The starting design was a nanobody directed at a Fic family protein from Bacteroidales.

Target sequence: MLIQKMEDSYMTMRDMADVCDIKDLKYFRESYIIPPLEDELIERLYSNQPKHPKQKYRLTEAAKEWLTGKN

Starting nanobody: QVQLQESGGGLVQAGGSLRLSCAKSGRDGMVLIVGWFRQAPGKEREFVAAIDAIGGDTNYADSVKGRFTILRDKGMNTAYLQMNSLEPEDTAVYYCAALAVIPGSGRFGTFWGQGTQVTVSS

Predicted complex (target, then binder):
């Protein structure tokens, strides 16, 4: 139950690319996923397995501070 | 790179409703968060509401909870602020803001619209 709700708050790279209307997933990963991962603005569901076949991503706590109005 | 344009402001009587829109244009940005801020004359800009594009989580200032609803369309090209039960204290210039990933740079940018006036009369 709890684990399933945590997975629902994550998105796959495919879903994120579809929202952006970008079809080249290699380009999308290199340009849109890797940089914010390195900046700790998004995080992996499977942090110990970067290439996990069911990998998903979400905003970090640090990125969500923007939601509270801190500039 | 990312440009935001607000619309939907105007004059409304207390108790009324307005819907603000924020349209994104420009190339090559993935929006992570869209928010609304407001600034009344002589006051500092304050947070109103925000929505994250990944999980869909929303956050609201205490002063607007239950009256305002932030919405987004698929693809985050347009965000909306539905404002119900408006009060004179809601009078302000409302700004749309976005936190977006700039592809190829590894950098995040914060982008602001020009603002739209909302005036609530008693």
């Amino acid at each position: 139950m709890l684990i399933q709700k945590m997975e629902d708050s994550y998105m796959t790279m495919r879903d994120m690319a579809d929202v952006c209307d970008i079809k080249d997933l290699k380009y999308f990963r290199e340009s849109y996923i890797i940089p914010p991962l390195e900046d700790e603005l998004i995080e992996r569901l499977y942090s110990n397995q970067p290439k996990h076949p069911k990998q998903k991503y979400r905003l970090t706590e640090a990125a969500k501070e923007w939601l509270t109005g801190k500039n | 790179q990312v440009q935001l344009q607000e619309s939907g402001g105007g004059l409304v009587q207390a108790g009324g409703s307005l819907r603000l829109s924020c349209a994104k244009s420009g190339r090559d940005g993935m929006v992570l968060i869209v928010g609304w801020f407001r600034q009344a004359p002589g006051k500092e800009r304050e947070f109103v509401a925000a929505i994250d594009a990944i999980g869909g989580d929303t956050n609201y200032a205490d002063s607007v909870k239950g009256r305002f609803t932030i919405l987004r369309d698929k693809g985050m090209n347009t965000a909306y602020l539905q404002m119900n039960s408006l009060e004179p204290e809601d009078t302000a210039v409302y700004y749309c803001a976005a936190l977006a990933v700039i592809p190829g740079s590894g950098r995040f940018g914060t982008f602001w619209g020009q603002g739209t006036q909302v005036t609530v009369s008693s």

Residues are numbered sequentially along each chain, not by an antibody scheme. All structures and binding effects described here were computed, not measured.

The nanobody sat on a largely hydrophobic surface. In CDR1, M30 lay against the target's M16, C20, F28 and Y32, while L32 and I33 met target L59, and I33 also reached L67. In CDR2, D52 touched target L59, I54 rested on target M11, M16, R58 and L59, and D57 formed a salt bridge with target K64. CDR3 placed L99 on the target's W66, V101 on its P36, P103 on its Y32, and F108 on its P36 and L41. Framework residue F47 touched target T68.

Step 1 changed the binder's I to W at position 33, A to Y at position 50 and F to M at position 108. With these mutations, the binder was expected to bind less tightly. I33 and F108 had both made hydrophobic contacts, while A50 had no consistent partner. The variant could not be placed reliably on the target. The new aromatic rings may have crowded the interface, but no single mutation could be blamed, and the starting design remained the running best.

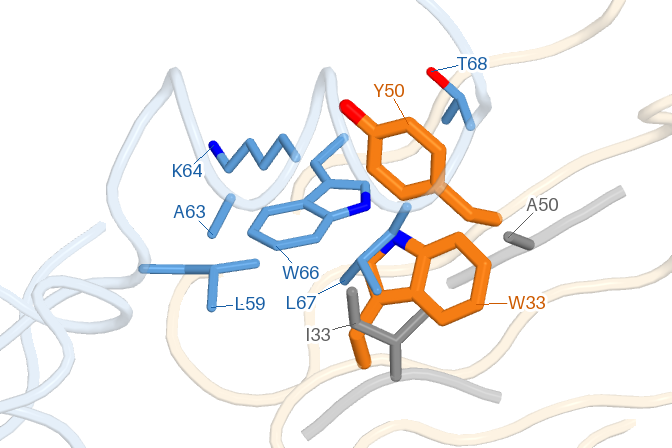
I to W at position 33 and A to Y at position 50, with old side chains in gray, new ones in orange, and target residues, including L59, W66 and L67, in blue. Here and below, any dashes link polar atoms that lie close in one sampled model; the text goes by what most predictions agree on, which may be fewer bonds.

Step 2 tried I to L at position 51, A to L at position 98 and G to D at position 106. Predicted binding trailed far behind that of the running best. Of the original residues, only G106 had even grazed the target, at P35 and D39. An aspartate there might be repelled by target D39 or restrict a loop that needed glycine's flexibility, though without a trustworthy bound structure these remained guesses.

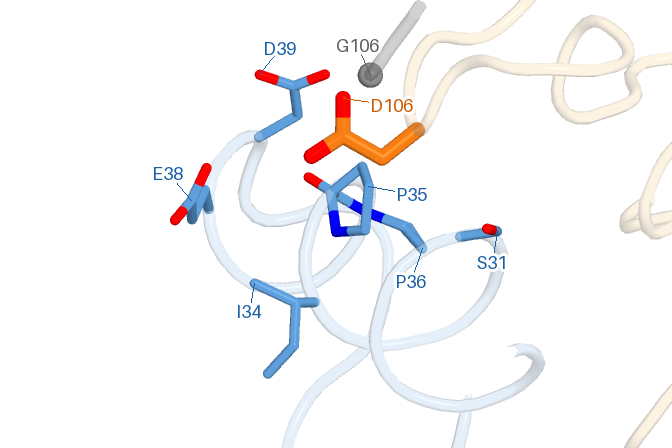
G to D at position 106, with the variant laid onto the earlier design's pose, near target P35, E38 and D39.

Step 3 combined R to E at position 107 with T to L at position 110, which left the nanobody a weaker binder in the prediction. In CDR3, R107 had held no lasting contact and T110 had only brushed target W66. The variant's position was uncertain, and those sparse contacts did not explain the loss.

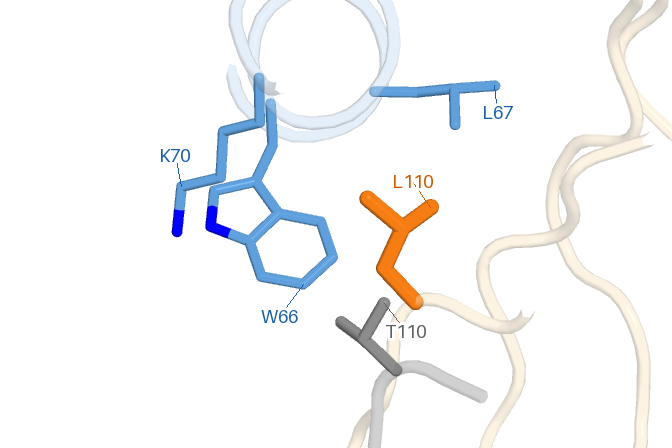
T to L at position 110, with target W66, L67 and K70.

In step 4, D to E at position 57 made for an essentially unchanged binder, as modelled. Glutamate carries the same charge on a slightly longer side chain, and this CDR2 residue kept its salt bridge with target K64. The flexible lysine could presumably accommodate either length. The mutation was not kept.

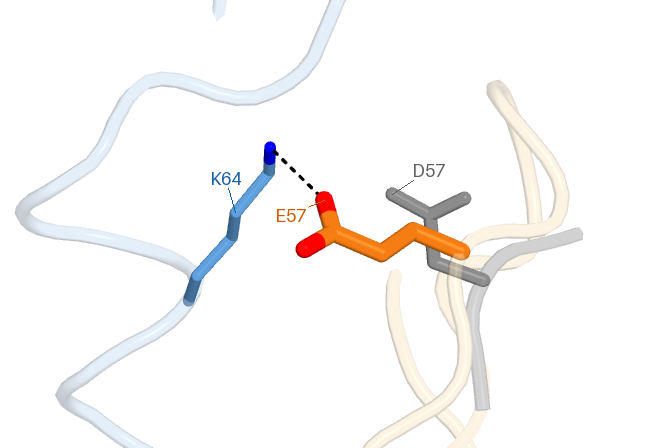
D to E at position 57, beside target K64.

Step 5 was L to F at position 99, and with it the binder was expected to bind less tightly. The CDR3 leucine had rested against target W66, but no dependable arrangement emerged for the variant. Although phenylalanine is also hydrophobic, its larger, rigid ring may not have fitted the space beside the tryptophan.

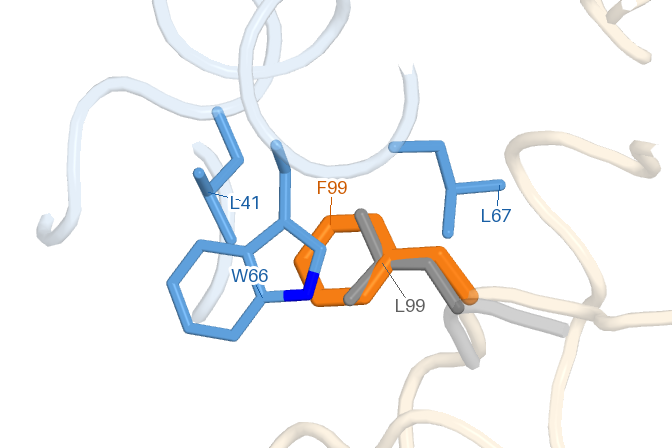
L to F at position 99, with target L41, W66 and L67.

Step 6 changed I to L at position 54, and predicted binding resembled that of the running best. Leucine met the same target residues from CDR2: M11, M16, R58 and L59. Moving a branch on a side chain of the same size apparently mattered little to this patch, and isoleucine stayed.

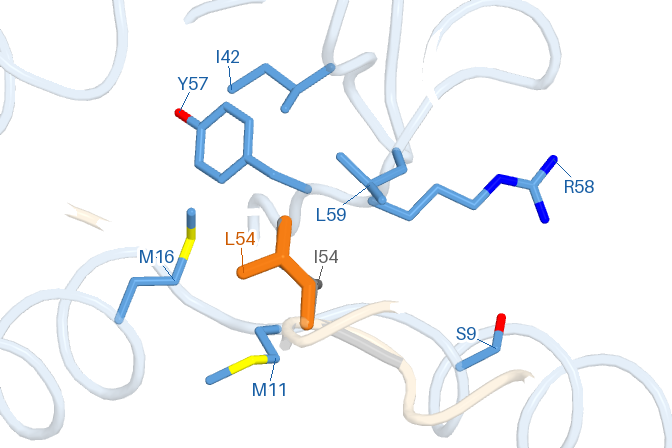
I to L at position 54, among target M11, M16, R58 and L59.

In step 7, G to L at position 35 left the nanobody a weaker predicted binder. This glycine at the end of CDR1 had no stable contact with the target, and the variant's placement was unclear. Position 35 lies in the nanobody's sheet, where a much bulkier residue could plausibly displace its neighbours. The starting design was still the running best.

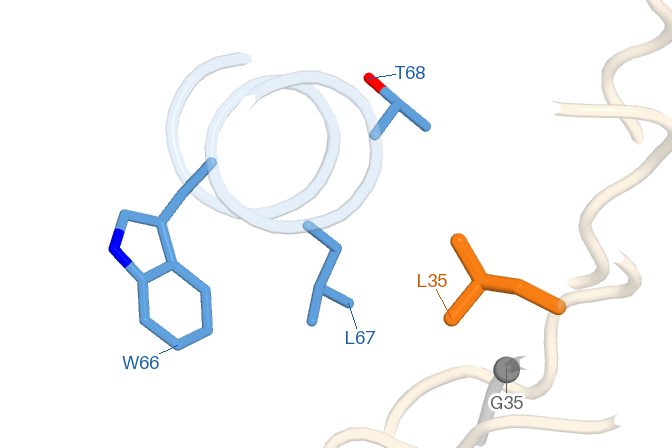
G to L at position 35, with target W66, L67 and T68.

In step 8, A to M at position 53 made for a better binder in the prediction. The CDR2 alanine had skimmed target M11, yet the methionine found no regular partner. The new contacts appeared elsewhere: binder D52 formed a salt bridge with target K64, and binder M76 settled against target M11. The benefit may therefore have been indirect, through a shift in how the loop sat. This variant became the running best.

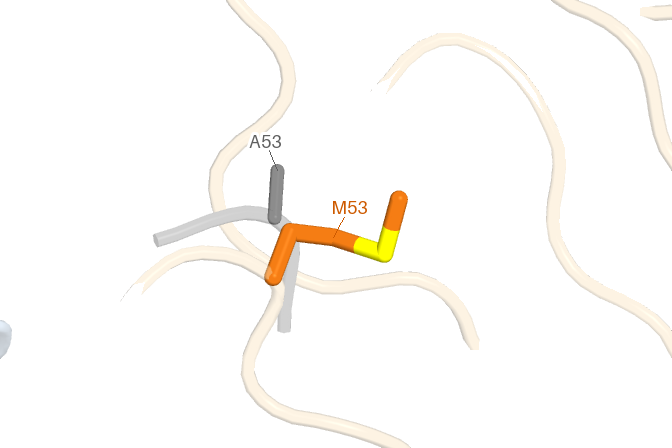
A to M at position 53, with no target residue close enough to be drawn.

Step 9 paired D to R at position 52 with P to T at position 103. With both, the binder was expected to bind far less tightly. D52 had touched target L59 and paired with K64, while P103 had lain against target Y32. No reliable complex emerged. Putting a positive charge beside a lysine was a plausible cause, but losing proline's hold on the shape of CDR3 could also have contributed.

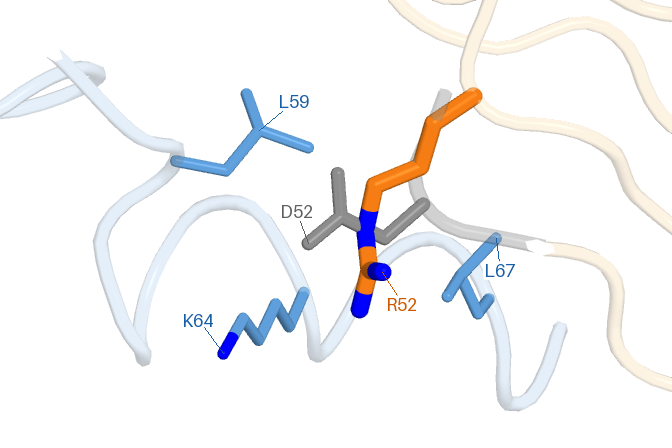
D to R at position 52, with target L59, K64 and L67.

Step 10 changed F to N at position 108 and G to Y at position 109. Predicted binding surpassed that of the running best. F108 had been lying against target D39, L41 and W66, and asparagine gave up those contacts. Y109, replacing a glycine with no steady partner, covered target P36, D39 and L41 and hydrogen-bonded to D39 and the backbone of P35. Tyrosine seemed suited to this mixed surface, offering a ring for the nonpolar part and a hydroxyl for the polar edge. Both mutations were carried forward.

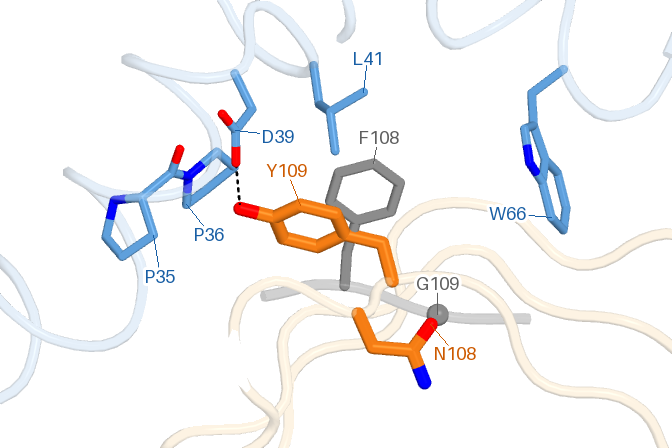
G to Y at position 109 and F to N at position 108, with target P35, P36, D39 and L41.

Step 11 tried D to G at position 28 and Y to G at position 109, which left the nanobody a weaker binder, as computed. Position 28 only grazed target Y32 either way. Glycine at 109 lost the tyrosine's contacts, and binder R107, which by then lay on target P35 and formed salt bridges with E38 and D39, lost those too. A new hydrogen bond from binder N108 to target D39 apparently did not compensate.

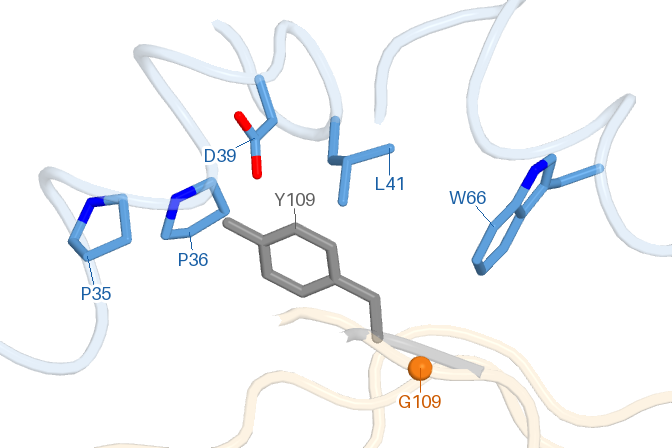
Y to G at position 109, with target P35, P36, D39 and L41.

In step 12, R to G at position 107 made for a binder of about the same predicted strength. The contact with target P35 and the salt bridges to E38 and D39 vanished. Elsewhere, binder I33 and A97 gained contact with target W66, while binder G29 and F37 lost their links to target Y32 and L67, respectively. These shifts may have balanced out, or the salt bridges may have been worth little, as is common near solvent. The running best kept R107.

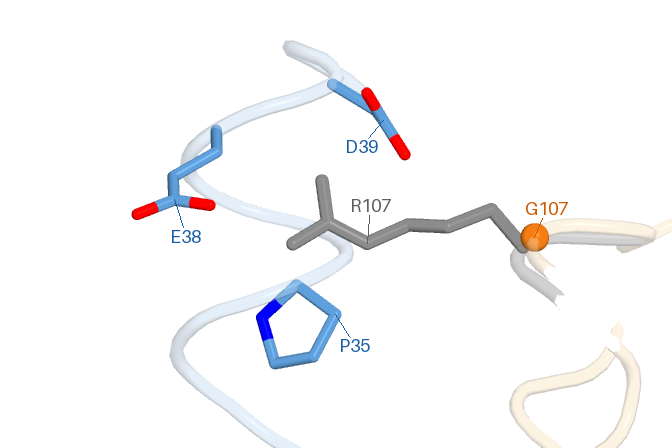
R to G at position 107, with target P35, E38 and D39.

Step 13 combined D to L at position 52 with V to L at position 101, and the binder was expected to bind much less tightly. L101 met target Y32 and P36, as valine had. L52 touched target L59 and K64 but could not form the salt bridge. Binder G29 also lost its backbone hydrogen bond to target Y32, and binder M76 left target M11 and V19. Together with step 9, this suggested that the acid at 52 mattered, although neither step changed it alone.

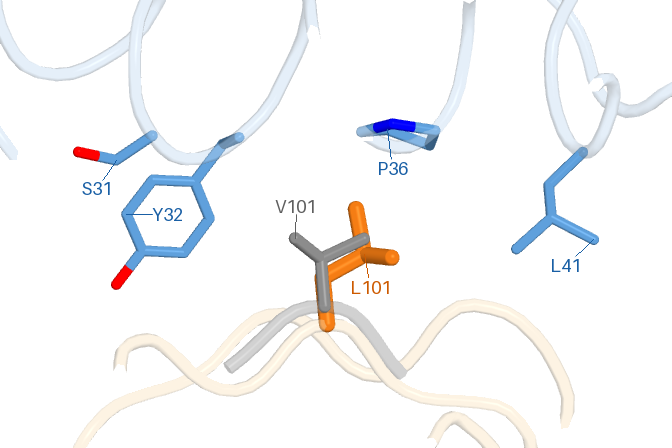
V to L at position 101, with target S31, Y32, P36 and L41.

Step 14 changed D to R at position 28, I to L at position 33 and I to F at position 54. Modelled binding surpassed that of the running best. Where D28 had only skirted target Y32, R28 reached target I22 and hydrogen-bonded to the backbone of D21. L33 kept the contacts with target L59 and L67. I54 had by then been touching target Y10, M11 and R58, whereas F54 spread across M11, M16, I42, Y57, R58 and L59.

Binder M53 now also lay against target M11, M16 and V19, although the binder's G29, D52 and M76 lost contacts with target Y32, L59 and M11, respectively. Fuller hydrophobic packing by CDR2 and the arginine's longer reach were both plausible contributors, and their effects could not be separated. All three mutations were carried forward.

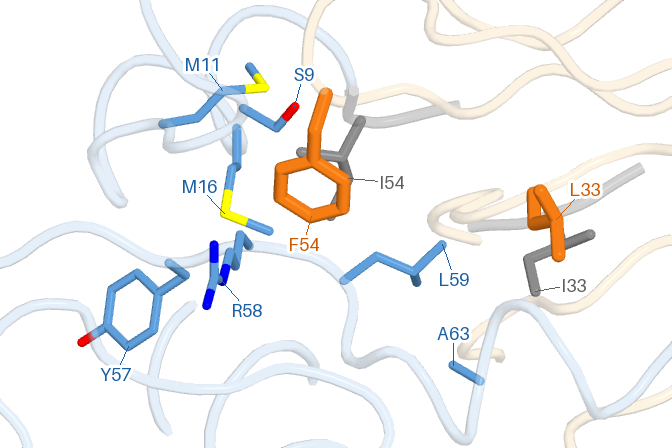
I to F at position 54 and I to L at position 33, with target M11, M16, Y57, R58 and L59.

Step 15 tried G to S at position 29, M to L at position 30 and Y to G at position 109, leaving the nanobody a weaker predicted binder. S29, like glycine, only brushed target C20 and Y32. L30 held those residues but lost target M16 and F28, perhaps because leucine lacks methionine's reach. The tyrosine's contacts disappeared again, with binder N108 moving onto target P36, D39 and L41 instead. Binder L99 and P103 also lost touch with target A63 and S31, respectively.

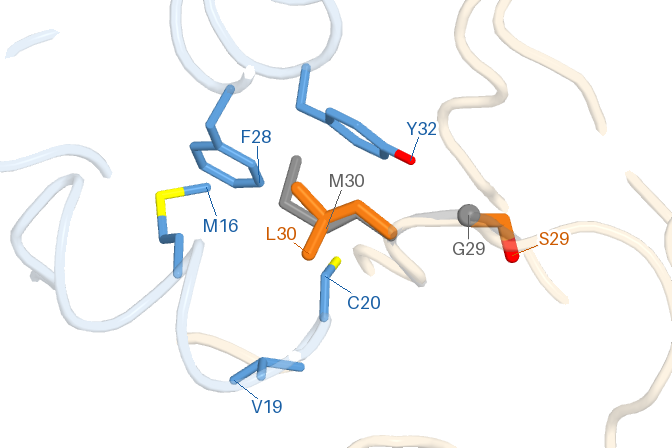
M to L at position 30 and G to S at position 29, with target M16, C20, F28 and Y32.

In step 16, P to A at position 103 and Y to I at position 109 made for a worse binder in the prediction. A103 kept target Y32 but lost S31. Isoleucine, though hydrophobic, retained none of the tyrosine's contacts, suggesting that greasiness alone was not enough there. Binder N108 picked up target L41, while binder L99 lost target A63. Neither mutation was kept.

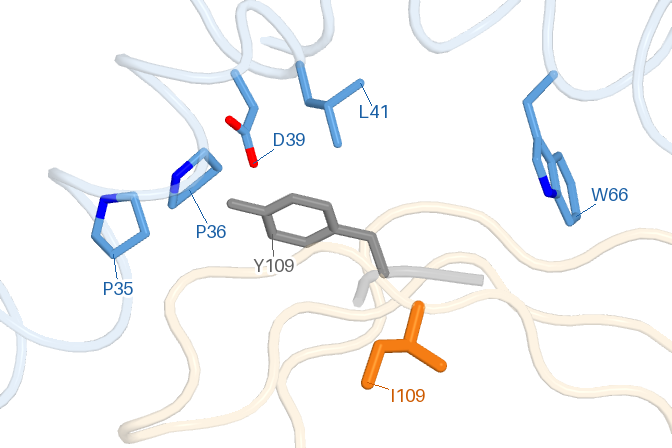
Y to I at position 109, with target P35, P36, D39 and L41.

The best design overall came from step 14 and was predicted to bind far better than the start. It carried R28, L33, M53, F54, N108 and Y109.

Final sequence: QVQLQESGGGLVQAGGSLRLSCAKSGRRGMVLLVGWFRQAPGKEREFVAAIDMFGGDTNYADSVKGRFTILRDKGMNTAYLQMNSLEPEDTAVYYCAALAVIPGSGRNYTFWGQGTQVTVSS

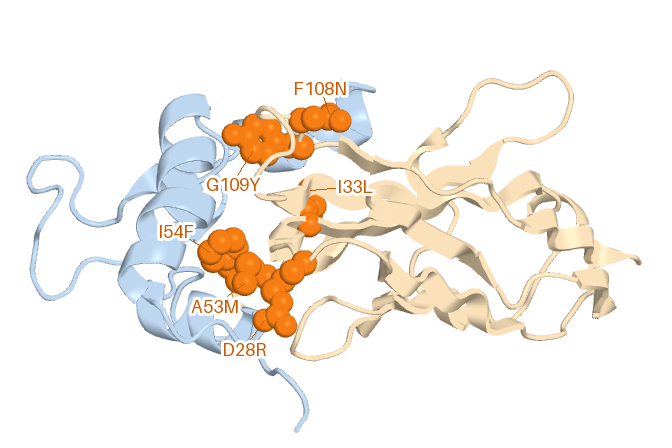
The whole final complex, with the target in pale blue, the binder in pale orange, and side chains that differ from the start as orange spheres.

For this target, the predictions favored broad hydrophobic coverage with polar contacts at the edges. In CDR2, that meant methionine at 53, the only mutation that helped on its own, beside a large nonpolar residue at 54, together covering the target's M11 and M16 patch. In CDR1, the favored design had a long, flexible M30 reaching target F28, aliphatic residues at 32 and 33 on target L59, and R28 near target D21. In CDR3, it had leucine at 99 on target W66, compact V101 and P103 around target Y32, and tyrosine at 109 to both pack and hydrogen-bond around target P36 and D39.

The predictions also favored keeping an acid at 52, while either acid served at 57 and the salt bridges from 107 appeared dispensable. They argued against added bulk at 35 and 99. Every variant that gave up D52, P103 or Y109 also fared worse, so those looked worth preserving, though each was only ever replaced alongside other mutations.